# Mutating a minibinder against a Sphingomonas CC_3452 family protein

The surface covered by the binder consists of a short strand, the loops on either side, the start of the next strand and an arginine from a separate helix. It combines accessible backbone with a methionine, an alanine and several charged side chains. This surface belongs to a CC_3452 family protein from Sphingomonas, possibly represented here by a single domain, and the binder is a helical protein of 91 residues. All structures and binding effects described here are inferred by computation, and none is measured.

Target sequence: MTRFLFVAAASLFATPALASSYSATLGTTSTTPRIMGKDIAWSCDAGRCTGKTETSRPVVLCQDLARRAGTVARFLVDGRPLDSERLGQCNAVAKGARAPLASAN

Starting binder sequence: SAEVEEALRQLDENLDDIAEEEEVDPKRVARFGRNMAEWAKELFSSRREKERFFEEIMRRARRRLAGMPESRRIIVMGIFEKEFQRELFKQ

Predicted complex (target, then binder):
């Protein structure tokens, strides 16, 4: 029977190292053209950054970007946006986040 | 150039992060090496320029990681150099 063939084929294609595509829209359009994150390299243009990585920790990737580049207005994982709760977790560590804490009018 | 200076600033930032981590993550170091090489390929088109940049990057990394325990520094430097060099000079 061909059952064992399907399992073997799935093993050959199902590597844990598959990369996901990430994109982010920053709160600013003024960025360096590249941002080297811990686990991802970002290519940025007009505040829109893209990158690929095998690491599958979206909130951690978002937080690392936010720490380096400031507020993240939108963050996509293979085209799917983080919800408002996860985006809020991301922006809690944004460069300049202390300013919102200190200057919350 | 301003972009080269920015690349070196981000190199230092990431090397400091690596030096502060409790354990070596070989995949993270390898990925960082490849990502820096991709950036260098955009900055420089000639092999001679790439060779000069490679030497500067390695000199800078050695100085930046000097505070690590020697055995960890050798591992990190070896992985970074291998992946950076392979990607930078890849056909």
């Amino acid at each position: 029977m061909t059952r064992f063939l399907f399992v073997a084929a799935a093993s050959l294609f199902a590597t844990p190292a598959l990369a996901s595509s990430y994109s982010a829209t920053l709160g600013t359009t003024s960025t360096t053209p590249r941002i080297m994150g811990k686990d991802i390299a970002w290519s940025c243009d007009a505040g829109r950054c893209t990158g690929k990585t095998e690491t599958s920790r979206p909130v951690v990737l978002c937080q690392d970007l936010a720490r380096r580049a400031g507020t993240v207005a939108r963050f996509l994982v293979d085209g799917r946006p983080l919800d408002s709760e996860r985006l809020g977790q991301c922006n809690a560590v944004a460069k300049g986040a202390r300013a919102p804490l200190a200057s919350a009018n | 150039s301003a972009e080269v200076e920015e690349a070196l600033r981000q190199l230092d930032e990431n090397l400091d992060d690596i030096a502060e981590e409790e354990e070596v993550d070989p995949k993270r170091v390898a990925r960082f090496g490849r990502n820096m090489a991709e950036w260098a390929k955009e900055l420089f088109s000639s092999r001679r320029e790439k060779e000069r940049f490679f030497e500067e990057i390695m000199r800078r990394a050695r100085r930046r990681l000097a505070g690590m325990p020697e055995s960890r520094r050798i591992i990190v430097m070896g992985i970074f150099e291998k992946e950076f060099q392979r990607e930078l000079f890849k056909q």

Residues belong to the binder unless marked as the target's. In the starting model, the first helix offers Gln10 and Asn14 to the target's backbone, while Glu13 and Asp17 pair with target Arg68. The second helix lays Asn35 against target Ala41, and Trp39 against target Arg34 and Met36. Each variant is built from, and compared with, the best design so far, called the incumbent.

## Glu6Gln and Glu21Asn

Once Glu6Gln and Glu21Asn are made, the binder is predicted to grip the target far more loosely. Glu6 originally rests on target Thr32, and Glu21, in a loop, forms a salt bridge with target Lys38. Both mutations remove a negative charge, which may weaken attraction to this largely basic site, but no reliable bound structure emerges to test that idea.

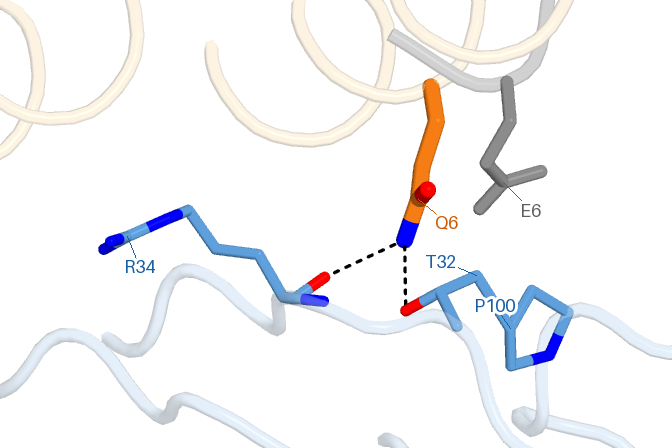
Glu6Gln near target Thr32 and Arg34, with the old side chain gray, the new one orange and target residues blue. These views use one predicted model apiece and draw its polar contacts as dashes; the text follows the consensus of the predictions, so the two can differ.

## Asp17Glu and Asn35Phe

With Asp17Glu and Asn35Phe, the binder is expected to bind more strongly. The longer Glu17 keeps the salt bridge to target Arg68. Where Asn35 meets only target Ala41, Phe35 also spreads over target Arg34, Ile35 and Met36. Burial of the ring plausibly outweighs the lost salt bridges of Glu21 and Arg31, although neither mutation is tested alone. Both pass into the new incumbent.

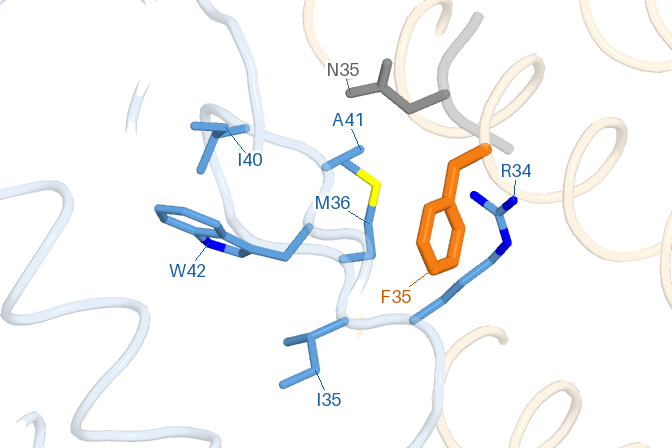
Asn35Phe among target Arg34, Ile35, Met36 and Ala41.

## Lys27Ala and Trp39Leu

The computed outcome for Lys27Ala with Trp39Leu is a large loss against the incumbent. Position 27 makes no lasting contact with either side chain. Trp39 covers target Pro33 and Arg34, whereas Leu39 reaches only the arginine, and Glu38 loses its salt bridge to that residue. Leucine may be too small to replace the flat indole ring.

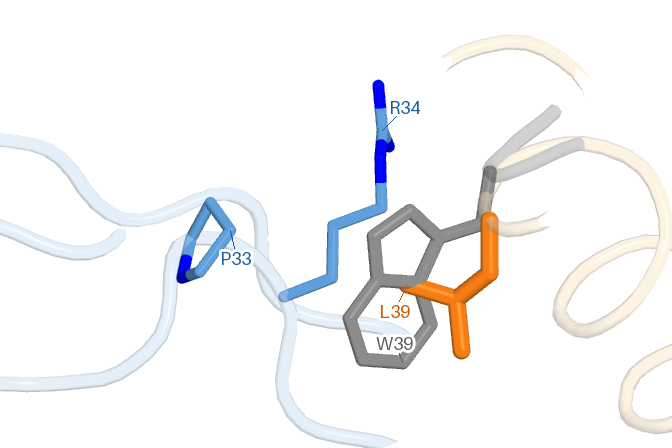
Trp39Leu beside target Pro33 and Arg34.

## Trp39Leu and Ile74Ala

The variant combining Trp39Leu and Ile74Ala is thought to be much less able to bind. Position 74, in the fourth helix, stays off the interface, although shortening it could affect the fold. Leu39 again fails to reach target Pro33, and Glu3 loses its contact with the same proline. The repetition casts suspicion on the leucine.

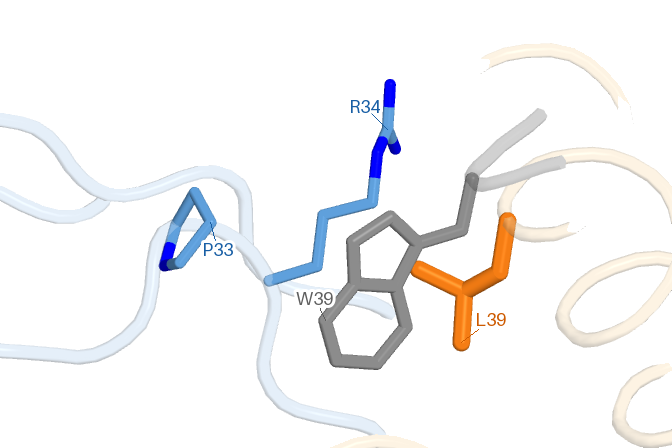
Trp39Leu with target Pro33 and Arg34.

## Asn14Pro and Glu42Asp

After Asn14Pro and Glu42Asp, the modelled grip is far weaker than the incumbent's. Pro14 still lies against target Met36, and Asp42 still pairs with target Arg34. However, Gln10 loses its hydrogen bond to the backbone of target Arg34, and Arg31 its bond to that of target Lys38. Proline lacks the amide hydrogen that a helix needs, so distortion of the first helix is a reasonable explanation.

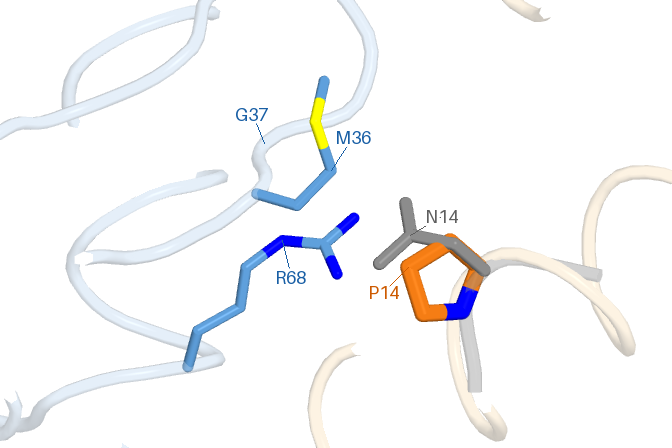
Asn14Pro near target Met36, Gly37 and Arg68.

## Glu5Arg and Trp39Leu

If the binder receives Glu5Arg and Trp39Leu, it is predicted to bind much less strongly. Neither residue at position 5 engages the target steadily, and Leu39 once more gives up target Pro33. The same result with three different companion mutations suggests that the tryptophan matters.

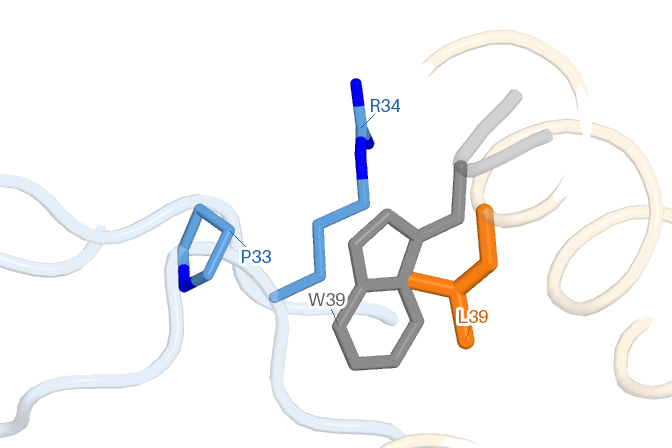
Trp39Leu against target Pro33 and Arg34.

## Glu3Ile and Phe35Leu

For Glu3Ile with Phe35Leu, the predicted outcome is a heavy loss. Ile3 leaves target Pro33, which Glu3 touches. Leu35 retains target Met36 and Ala41 but no longer reaches target Arg34 or Ile35. Although the binder's own Met36 and Trp39 settle onto target Met36, this rearrangement apparently does not compensate.

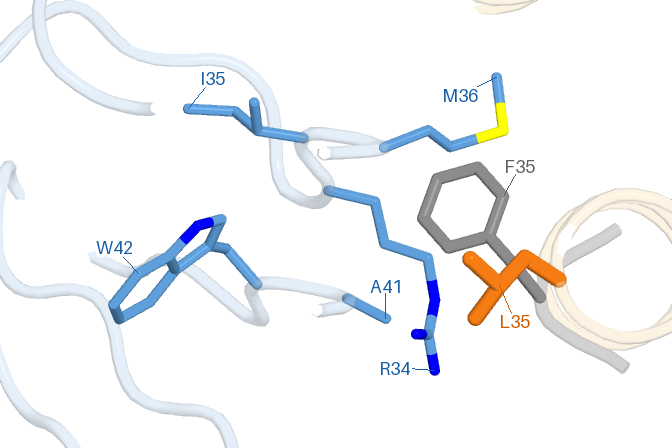
Phe35Leu among target Arg34, Ile35, Met36 and Ala41.

## Glu3Arg and Arg28Met

Glu3Arg and Arg28Met are thought to leave the binder far less able to bind. Arg3 loses the contact with target Pro33. Arg28 packs against target Lys38 despite lying near the positive charges of that residue and target Arg68, while Met28 only grazes target Met36 and Lys38. Removing the repulsion might be expected to help, but lost packing or the new positive charge at position 3 may cost more.

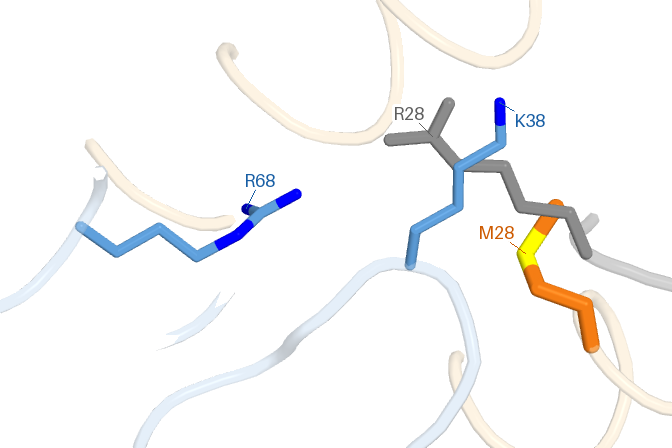
Arg28Met near target Lys38 and Arg68.

## Asn14Tyr and Glu17Asp

Once Asn14Tyr and Glu17Asp are introduced, the binder is expected to hold the target much more loosely. Asp17, the starting residue, preserves the salt bridge to target Arg68. Tyr14 loses the asparagine's contact with target Met36, perhaps because the ring cannot fit so close to the target's backbone. A cost from shortening position 17 cannot be excluded.

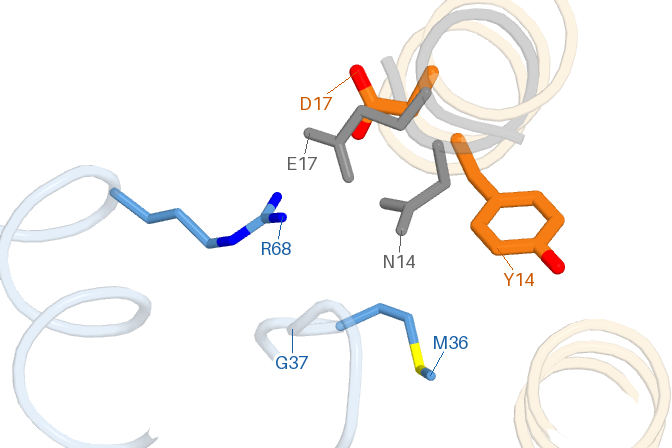
Asn14Tyr and Glu17Asp with target Met36, Gly37 and Arg68.

## Phe35Ile and Glu42Ser

Given Phe35Ile and Glu42Ser, the binder is predicted to bind far less strongly. Ile35 touches target Ile40 and Ala41 but abandons the stretch from target Arg34 to Met36. Ser42, short and uncharged, scarcely reaches target Arg34 and cannot replace the salt bridge. Either change could account for the decline.

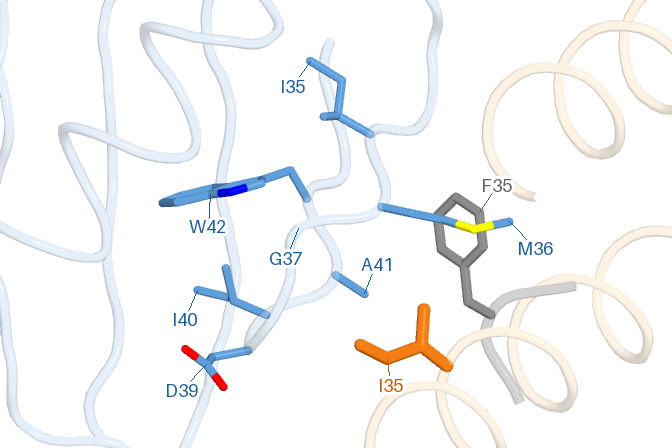
Phe35Ile near target Ile35, Met36, Ile40 and Ala41.

## Gln10Ala and Glu21Gln

Relative to the incumbent, Gln10Ala with Glu21Gln is computed to be a large loss. The model cannot place this variant with confidence. In the incumbent, Gln10 hydrogen-bonds to the backbone of target Arg34 and Met36, which alanine's side chain cannot do. Glu21 only brushes target Lys38, making position 10 the likelier cause.

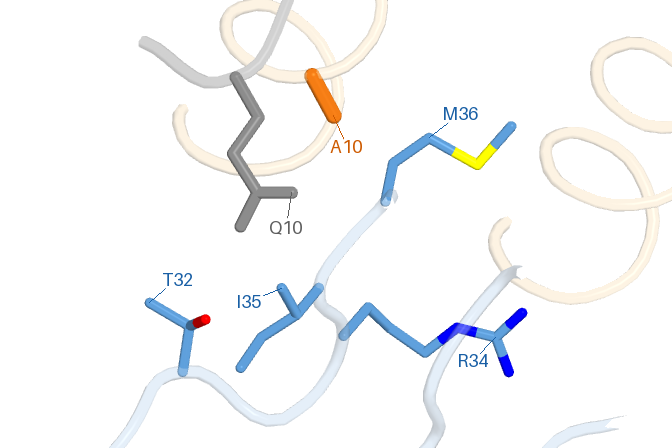
Gln10Ala beside target Arg34, Ile35 and Met36.

## Glu13Asp and Arg31Tyr

The Glu13Asp and Arg31Tyr variant is thought to be much less capable of binding. Asp13 keeps its charge but seems too short to maintain the salt bridge to target Arg68. Arg31 lies over target Met36 and Asp39 and bonds to the backbone of target Lys38. Tyr31 instead packs against target Ile40 and Ala41 and bonds to the latter's backbone, so new contacts come at the price of established ones.

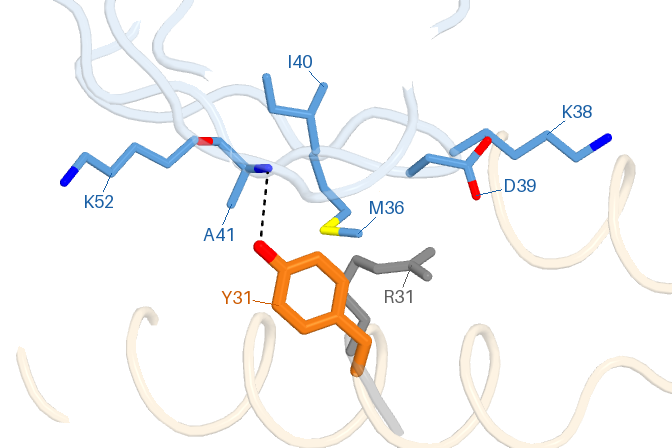
Arg31Tyr among target Met36, Lys38, Asp39, Ile40 and Ala41.

## Arg31Ile and Phe35Tyr

With Arg31Ile and Phe35Tyr in place, the predicted grip is far looser. Ile31 keeps none of the arginine's contacts, Tyr35 retains only target Ala41, and the binder shifts on the target. The added hydroxyl may be awkward to bury, but the shift could equally follow from losing the arginine.

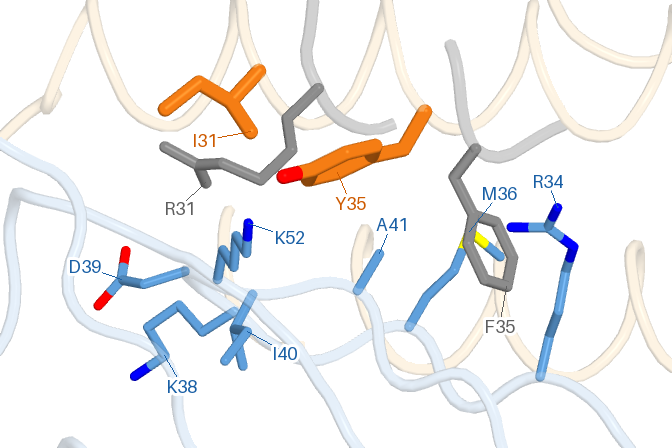
Arg31Ile and Phe35Tyr near target Met36, Lys38, Asp39 and Ala41.

## Asn14Asp and Phe32Leu

If Asn14Asp and Phe32Leu are made, binding is expected to be much weaker. Asp14 makes only glancing contact with target Met36 and Gly37, while Leu32, like Phe32, rests on target Met36. Aspartate may be poorly suited to approaching backbone carbonyls because it cannot donate a hydrogen bond, and leucine supplies less surface than phenylalanine. Their contributions cannot be separated.

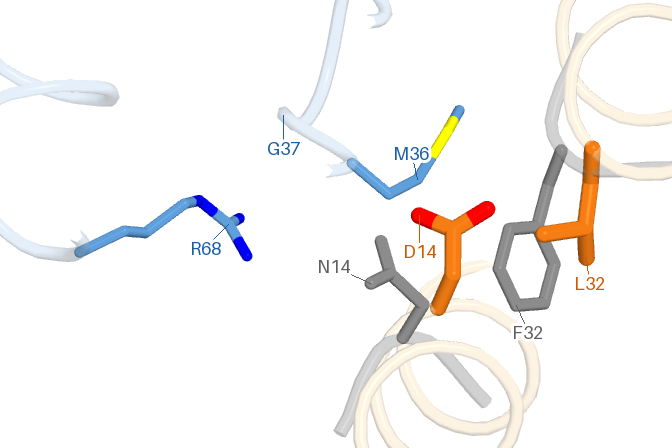
Asn14Asp and Phe32Leu near target Met36, Gly37 and Arg68.

## Gln10Met and Arg31Pro

The modelled outcome of Gln10Met with Arg31Pro is a severe loss. No dependable complex is obtained. Methionine approximates glutamine's length but lacks the amide that bonds to the target's backbone. Proline removes the arginine's reach toward target Lys38 and Asp39 and may also bend the second helix.

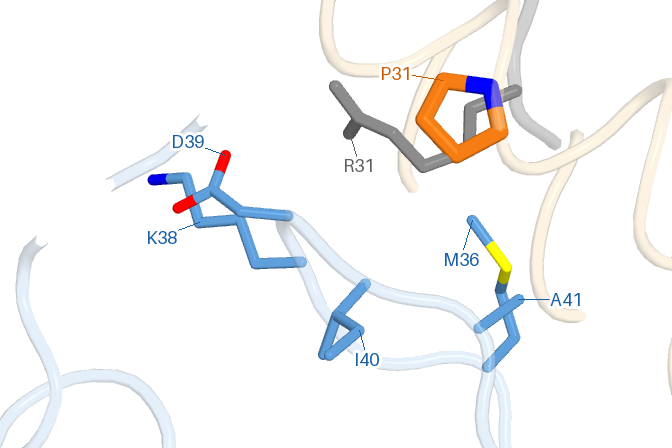
Arg31Pro near target Met36, Lys38 and Asp39.

## Glu5Arg and Phe44Met

Glu5Arg and Phe44Met are thought to leave the binder better able to bind. Neither position, one in the first helix and one in a loop, has steady contact with the target before or after, so direct contacts do not explain the gain. Elsewhere, Asn14 recovers its hydrogen bond to the backbone of target Met36, and Glu21 and Arg31 regain salt bridges with target Lys38 and Asp39 respectively, while some packing is lost. A subtle reseating is possible. Both mutations enter the new incumbent.

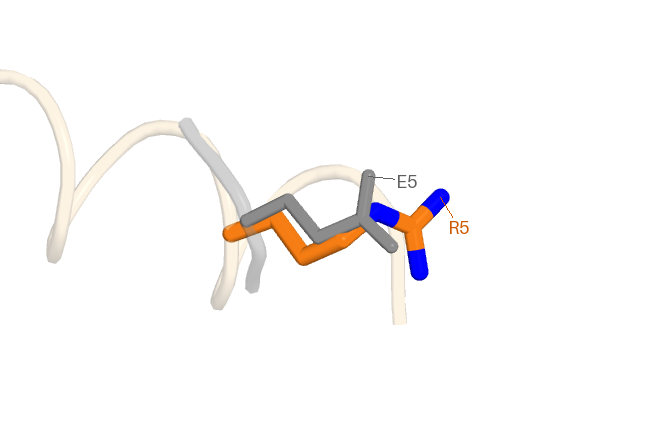
Glu5Arg, with no target residue close enough to be drawn.

## Phe35Ala and Trp39Phe

Once Phe35Ala and Trp39Phe are made, the binder is predicted to hold far more loosely than the incumbent. Its position on the target becomes uncertain. In the incumbent, Phe35 covers target Met36, Asp39, Ile40 and Ala41, and Trp39 covers target Arg34 and Met36. Shrinking both probably removes much of the buried surface.

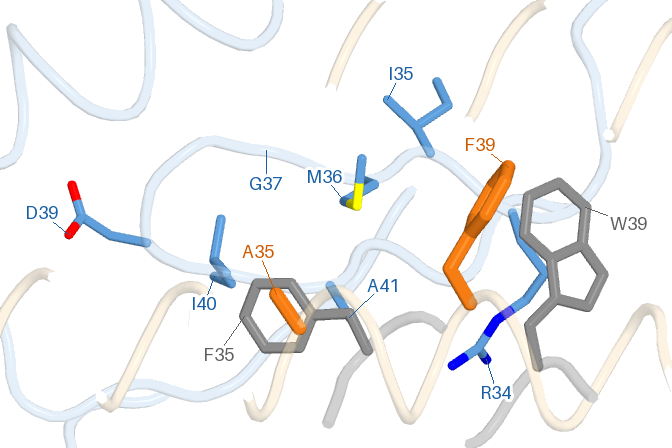
Phe35Ala and Trp39Phe near target Arg34, Met36, Ile40 and Ala41.

## Gln10Met and Glu42Leu

If the binder carries Gln10Met and Glu42Leu, it is expected to bind much less strongly. Again, no trustworthy arrangement emerges. These nonpolar side chains can reproduce neither the hydrogen bonds of Gln10 to the target's backbone nor the salt bridge between Glu42 and target Arg34.

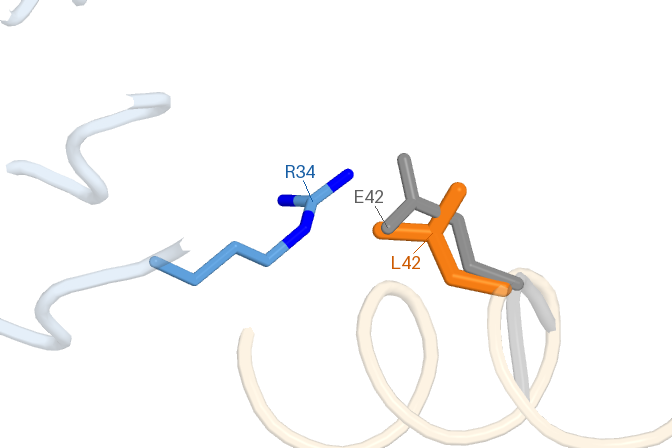
Glu42Leu beside target Arg34, with the variant laid onto the earlier design's pose.

## The resulting design

The best design overall carries Glu5Arg, Asp17Glu, Asn35Phe and Phe44Met. It is predicted to bind far better than the starting design, and its interface is modelled with confidence.

Final binder sequence: SAEVREALRQLDENLDEIAEEEEVDPKRVARFGRFMAEWAKELMSSRREKERFFEEIMRRARRRLAGMPESRRIIVMGIFEKEFQRELFKQ

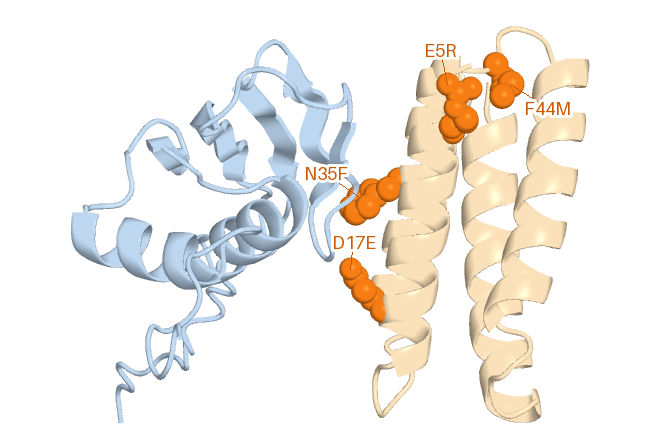
The final complex, with the target pale blue, the binder pale orange and side chains that differ from the start as orange spheres.

## What this target wants from a binder

The predictions favor large nonpolar side chains around target Met36. Phe35 extends from that methionine to target Ala41, Trp39 spans it and target Arg34, and the binder's Phe32 and Met36 complete the patch. Beside these, the predictions favor amides at positions 10 and 14, where glutamine and asparagine can hydrogen-bond to the target's backbone.

Around this center, the favored charges complement the target's: Glu13 and Glu17 for target Arg68, Glu42 for target Arg34, Glu21 for target Lys38, and Arg31 for target Asp39. Reach appears important at position 13, whereas either acid forms the salt bridge from position 17.

The predictions argue against smaller side chains at positions 35 and 39, tyrosine at 35, loss of either amide, replacement of Arg31 or Glu42, and proline within the contacting helices. Even Arg28, despite its like-charged neighbors, is not shown to be dispensable. Because every variant pairs two mutations, these preferences remain inferences, best supported where different pairings agree, as they do for Gln10, Asn14, Phe35 and Trp39.